Target: TfoX N-terminal domain-containing protein, from Candidatus Rokubacteria bacterium.

Target sequence: MPAGAGVKWPPAPAALVRRFALATGRLRGVEARKMFGYPAVFVNGNMIAGLVRDRMAIRLAAGDRERFLVLPGATPFIAMKGRVMKQWAVVPPAMLKSPAQLGRWLTRALAHGRSLAPKPVRRSRAK

Starting binder sequence: MDDEDMFKLIRKLVESGLSEYSDEEITEGMFFVAKVTLFGIPVTKEEEKLMNKFMDLVDKLED

Co-folded model of the target and the binder:
């Protein structure tokens, strides 16, 4: 079967979408978007967090990412077998229930995103 | 956007060697590859090779 022809991407769980929106809504200077139907946030054209399937991914500076990955249940974000997205980690499920902890890490992600070179944001209406 | 549009984007990025890329385009490609993998979407051998080439280039860029 040809890959991707007419495949529907299932929506993220509603509870996860709500938790993501609440947590990222406290951040100043971010742009909210959807990528393939999944919520994501950007600062100065650089993505810092987003949902994929039933998981939340977060973009962190190298040192912060190392400390994040020590947390129970945190994992690298794997794009395909053997391919780790070096700037990204998957938020552990327990942290999704801890708004204060999640908020602290998102604040660090925001600071990292602001430290990156500004990139043009691609102008697109529907995706 | 359907998967064919994304494979066209990934092919363009690979052919350019990520030259003059935008962070948004690279990130879209990486998240697409991850979603294909996580959902177990079947891909052709040619598409899998393309995704591997893309990730090889991204890995070099992020070094």
């Amino acid at each position: 079967m040809p890959a991707g022809a007419g495949v529907k991407w299932p929506p993220a769980p509603a509870a996860l979408v709500r938790r993501f929106a609440l947590a990222t809504g406290r951040l100043r200077g971010v742009e909210a978007r959807k990528m393939f139907g999944y919520p994501a946030v950007f600062v100065n054209g650089n993505m810092i967090a987003g949902l994929v399937r039933d998981r939340m991914a977060i973009r962190l500076a190298a040192g912060d990412r190392e400390r994040f990955l020590v947390l129970p249940g945190a994992t690298p974000f794997i794009a395909m077998k053997g391919r780790v997205m070096k700037q990204w980690a998957v938020v552990p499920p327990a942290m999704l229930k801890s708004p204060a902890q999640l908020g602290r890490w998102l604040t660090r992600a925001l600071a990292h995103g602001r430290s990156l070179a500004p990139k043009p944001v691609r102008r697109s209406r529907a995706k | 956007m359907d998967d064919e549009d994304m494979f066209k984007l990934i092919r363009k990025l690979v052919e350019s060697g990520l030259s003059e890329y935008s962070d948004e385009e690279i990130t879209e490609g990486m998240f697409f590859v991850a979603k294909v993998t996580l959902f177990g979407i079947p891909v052709t051998k040619e598409e899998e090779k393309l995704m591997n080439k893309f990730m090889d280039l991204v890995d070099k860029l992020e070094d």

All structures here are computed models, and the binding outcomes are predictions drawn from them, not measurements.

## Candidate 1

Does the binder with M30Q and N52E hold the target more tightly than the starting design?

Result: Seemingly yes; its predicted grip is far tighter. In helix 2, Q30 still rests on target M85. In helix 3, E52 stays on target M80 and trades a hydrogen bond to target R83 for packing. A negative charge may suit that arginine, but neither swap can be credited alone. This becomes the template, the best design so far and the base for further swaps.

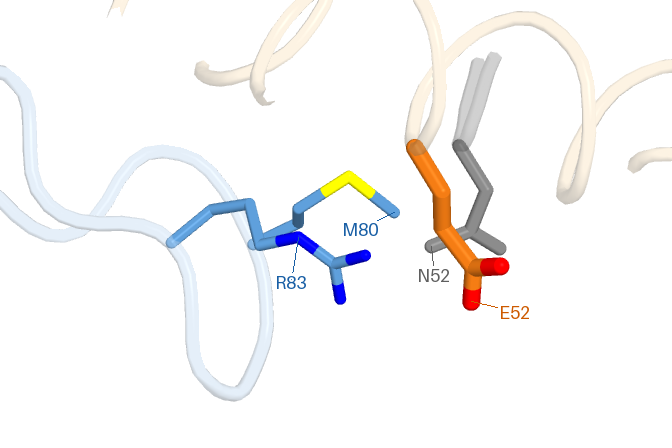
N52E beside target M80 and R83, with the old side chain gray, the new one orange and target residues blue. Only one of the repeated predictions is pictured each time, with dashes for its possible hydrogen bonds; the text goes by what most predictions agree on, which may be fewer bonds.

## Candidate 2

True or false: compared with the template, D23W changes binding very little.

Result: False; predicted binding deteriorates sharply. D23, in helix 2, forms a salt bridge with target R59. Tryptophan lies against target K119 instead, which apparently cannot repay the lost charge pair.

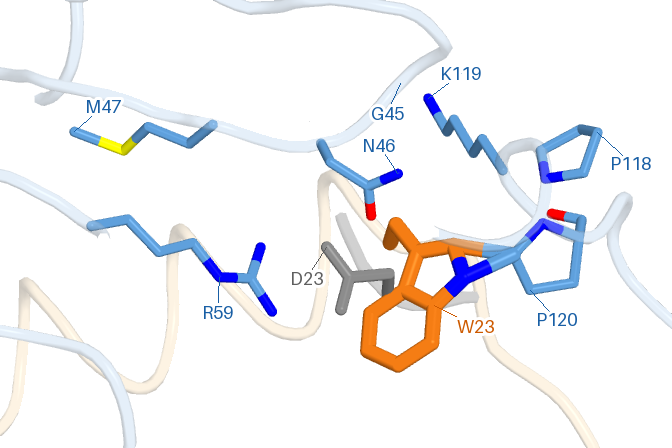
D23W with target N46, R59 and K119.

## Candidate 3

Should T27D be avoided?

Result: Yes, computed binding drops steeply. This helix 2 position keeps touching target M47 and gains a salt bridge to target R59, while binder D23 loses its own. The two aspartates may compete for one arginine, and a charge probably sits poorly against methionine.

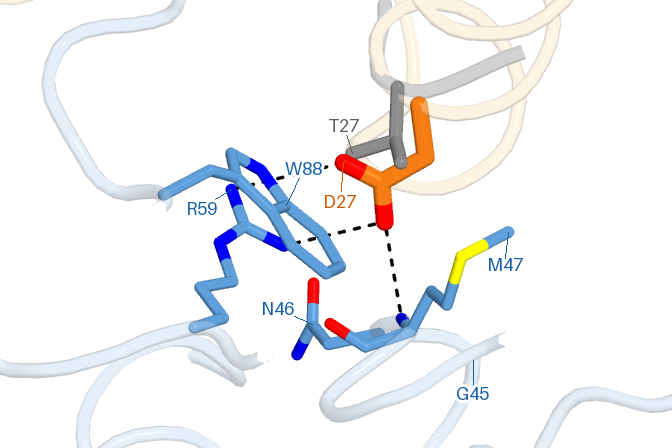
T27D with target M47 and R59.

## Candidate 4

Suppose E28P were introduced into the binder. What would happen?

Result: Binding is predicted to weaken greatly. E28 lies against target M35, but the variant cannot be placed reliably, so its contacts are unknown. Proline lacks a backbone NH and probably disrupts helix 2.

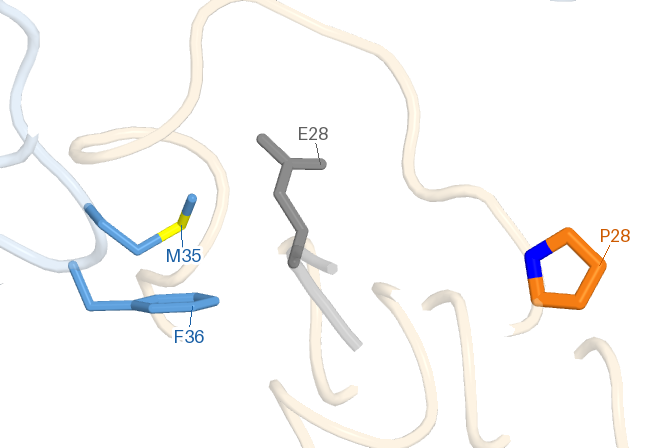
E28P laid onto the earlier design's pose, near target M35 and F36.

## Candidate 5

Where does the variant with L9F and F32H stand relative to the template?

Result: Far behind in predicted binding. Position 9, in helix 1, has no lasting target contact either way. In helix 2, H32 meets target F36 as F32 does, while binder E52, D59 and E62 lose contacts. The more polar histidine may suit F36 less well, or L9F may disturb the fold.

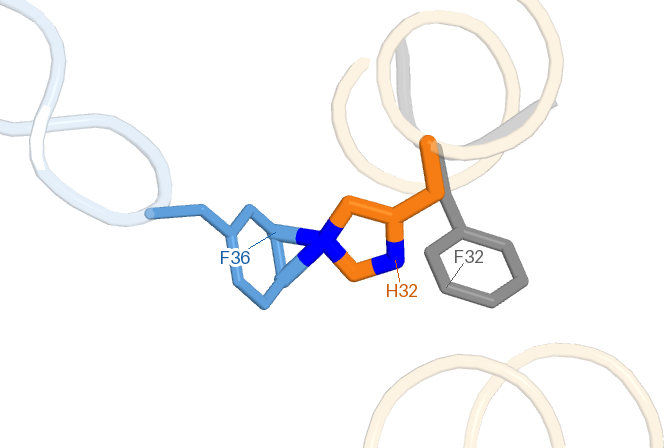
F32H beside target F36.

## Candidate 6

Claim: the K35V variant is a better binder than the template. Agree or disagree?

Result: Agree, it is predicted to bind better. In helix 2, K35 touches target W9 and F36. Valine keeps only W9, and binder F31 picks up F36. Removing a charge from this aromatic patch plausibly helps. K35V joins the template.

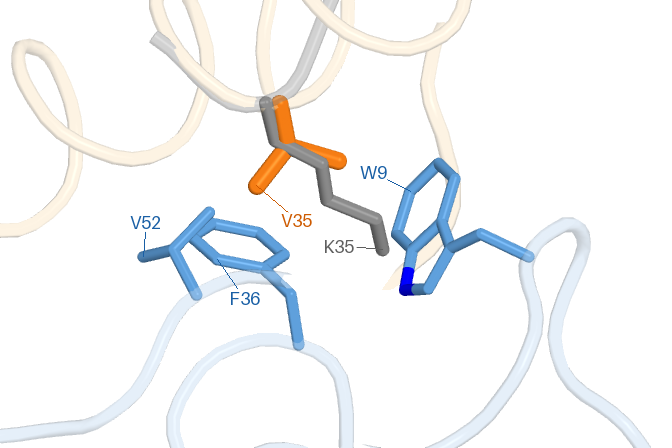
K35V with target W9, F36 and V52.

## Candidate 7

Does the E28A variant hold on to the target more tightly?

Result: Seemingly yes, according to the prediction. E28 presses against target M35 and F36, whereas alanine only grazes them. The gain may come from taking a charge off a nonpolar surface, or from alanine steadying helix 2. E28A is carried forward.

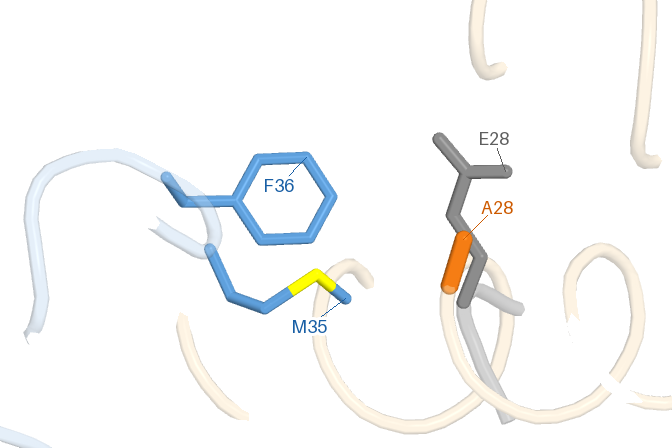
E28A beside target M35 and F36.

## Candidate 8

True or false: together, D3Y and V35I change binding very little.

Result: True, as modelled. In helix 1, neither D3 nor Y3 settles on the target. I35 keeps target W9 and adds target F36 and Y38, yet the pair brings no clear gain. Neither swap is kept.

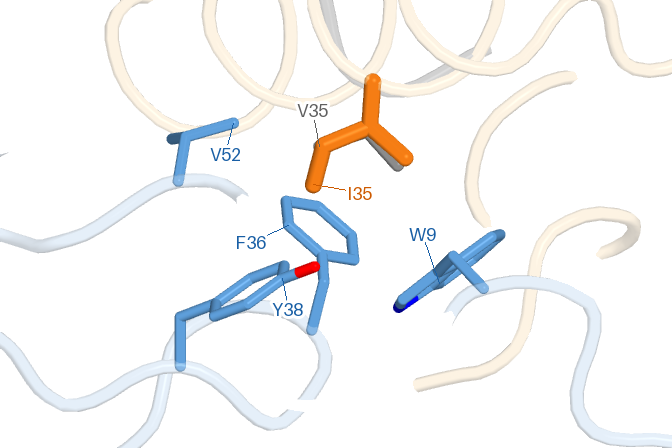
V35I with target W9, F36 and Y38.

## Candidate 9

Should the pairing of D3W and D59N be avoided?

Result: No, it boosts predicted binding. Unlike D3, W3 reaches target G4, A5, W9 and F36, plausibly extending the nonpolar interface. In helix 3, N59 gives up a salt bridge to target K86, still touches it, and hydrogen-bonds to the backbone of target V84. Either swap could be responsible, and both enter the template.

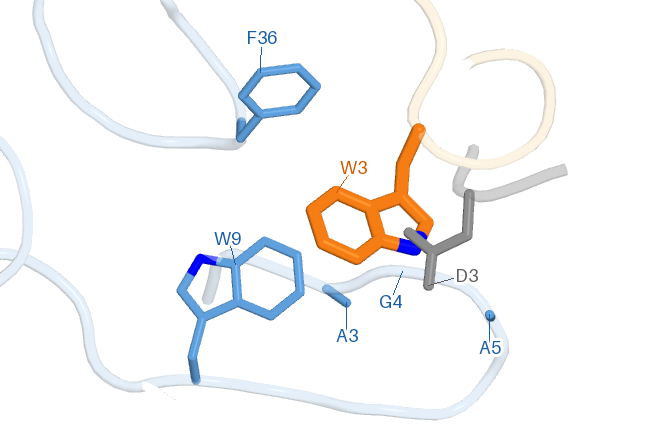
D3W, with the old binder laid onto the new pose, near target G4, A5, W9 and F36.

## Candidate 10

Suppose M51K were introduced. What would happen to binding?

Result: It is expected to weaken. Both side chains reach from helix 3 to target M80, but lysine brings a charge to a nonpolar partner, a likely cost. Binder W3 also slips off target F36.

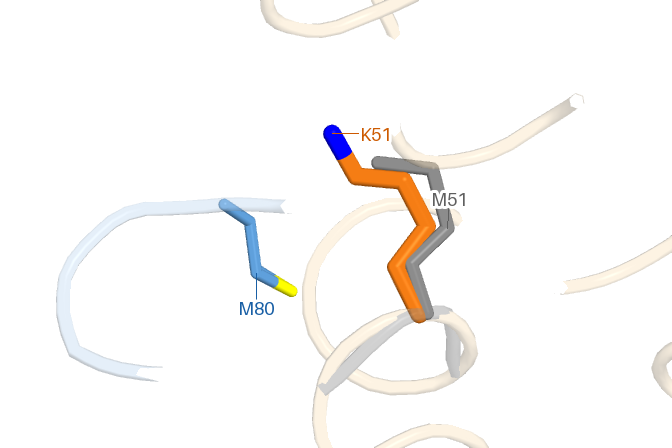
M51K beside target M80.

## Candidate 11

Where does V35A stand relative to the template?

Result: Behind it in computed binding. Alanine still touches target W9, but binder W3 and F31 both lose target F36. Position 35 seems to need some nonpolar bulk to support the packing around it.

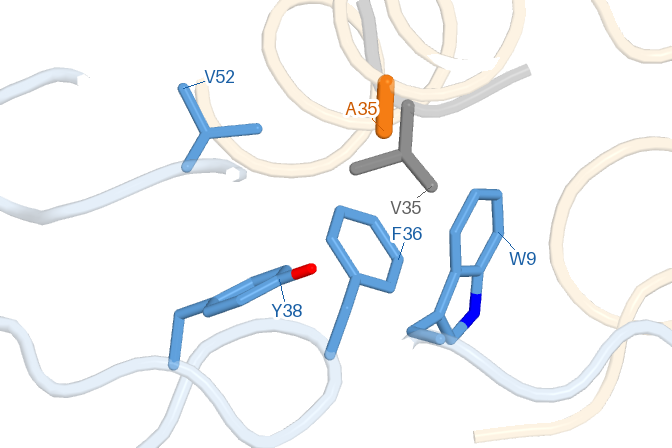
V35A with target W9, F36 and Y38.

## Candidate 12

Claim: E24Q with F32I makes a better binder. Agree or disagree?

Result: Disagree; it is predicted to bind far worse. In helix 2, E24 forms a salt bridge with target R33, while Q24 offers it only a hydrogen bond and touches target F42. I32 still meets target F36, but without an aromatic ring. Losing either the charge or the ring could matter.

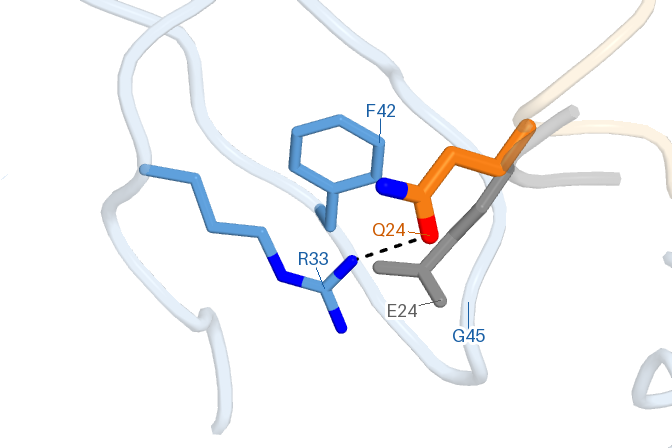
E24Q with target R33 and F42.

## Candidate 13

Does the E52W variant grip the target more tightly?

Result: Seemingly not; its modelled grip loosens greatly. Tryptophan touches target M80 and R83 as glutamate does, but puts uncharged bulk beside the arginine. Binder T37 loses target M80, and binder N59 its hydrogen bond to target V84, suggesting that the ring unsettles this region.

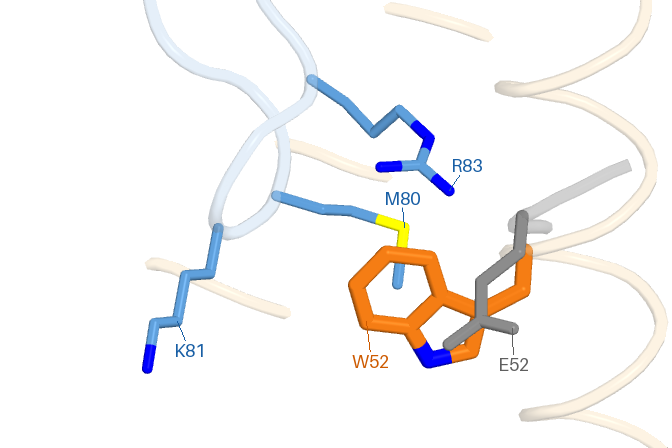
E52W with target M80, K81 and R83.

## Candidate 14

True or false: E24L with V33P changes binding very little.

Result: False; predicted binding deteriorates badly. L24 leans on target F42 and forfeits the salt bridge to target R33. P33 keeps target M80, loses target A79 and may distort helix 2. The two effects cannot be separated.

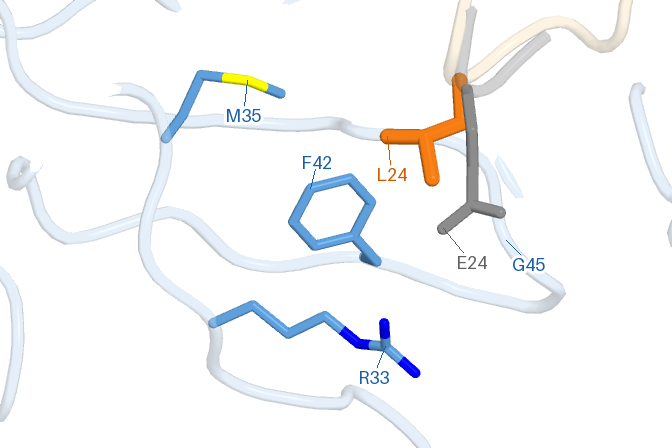
E24L with target R33 and F42.

## Candidate 15

Should D23M be avoided?

Result: Yes, computed binding falls sharply. D23 touches target N46 and pairs with target R59, while methionine merely brushes these and target P120. As with D23W, the missing salt bridge is the likely cause.

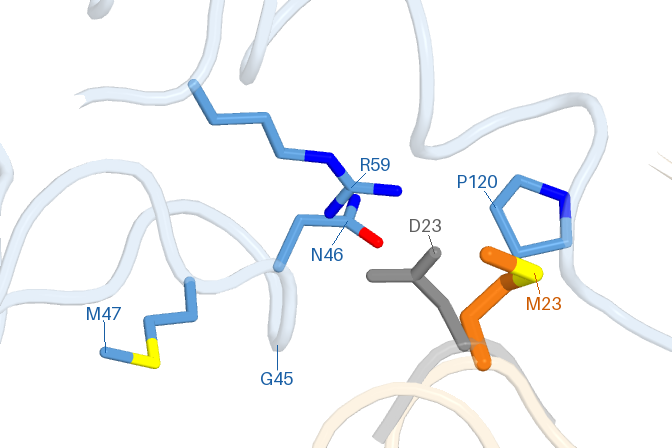
D23M with target N46, R59 and P120.

## Candidate 16

Suppose Y21F and E24M were introduced together. What would happen?

Result: Binding is expected to weaken greatly. Y21, in a binder loop, skims target K119 and R122, and F21 makes no stable contact. M24 lies against target R33, F42 and G45 but cannot form the salt bridge. All three replacements of E24 fare poorly, which points to its charge, although each comes with a second swap.

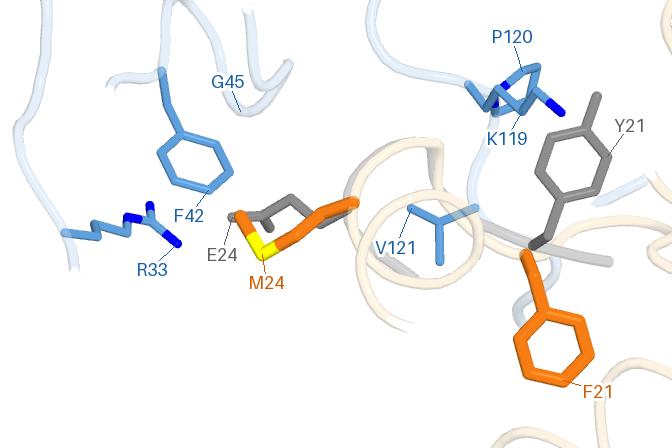
E24M and Y21F with target R33, F42, G45 and K119.

## Candidate 17

Where does F31K stand relative to the template?

Result: Far behind in predicted binding. From helix 2, F31 nestles among target F36, M47, V52, A57, F77, M85 and W88. The lysine variant finds no dependable placement, probably because burying a charge in this hydrophobic pocket is costly.

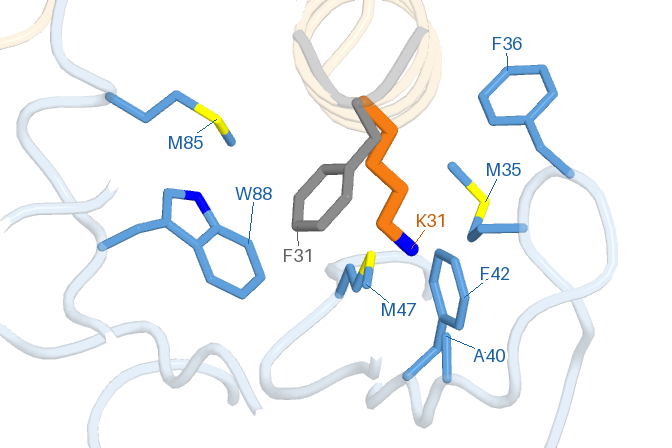
F31K laid onto the earlier design's pose, near target F36, M47, M85 and W88.

## The final design

Candidate 9 is the best overall. It carries D3W, E28A, M30Q, K35V, N52E and D59N, and is predicted to bind far better than the starting design.

Final sequence: MDWEDMFKLIRKLVESGLSEYSDEEITAGQFFVAVVTLFGIPVTKEEEKLMEKFMDLVNKLED

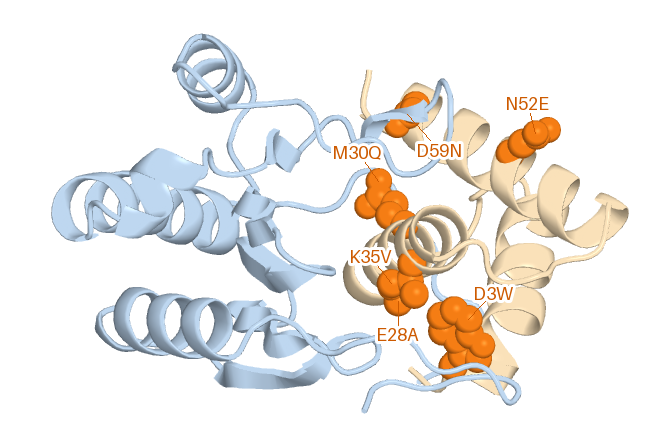
The final complex, with the target pale blue, the binder pale orange and side chains that differ from the start as orange spheres.

## What this target wants

The predictions favor an unbroken helix 2 with a nonpolar center: F31 in the target's hydrophobic pocket, a small alanine at 28, and a branched side chain such as valine at 35 against target W9. Phenylalanine at 32 and tryptophan at 3 appear to suit target F36, though that evidence comes from paired swaps.

Around this center, they favor acidic binder residues facing target arginines: D23 with R59, probably E24 with R33, and E52 near R83. Binder M51 gives target M80 a nonpolar partner.

They argue against proline in helix 2, charges at binder positions 27, 31, 35 and 51, and trading the acids at 23, 24 or 52 for hydrophobic bulk. Matching the local chemistry seems to matter more than adding contacts.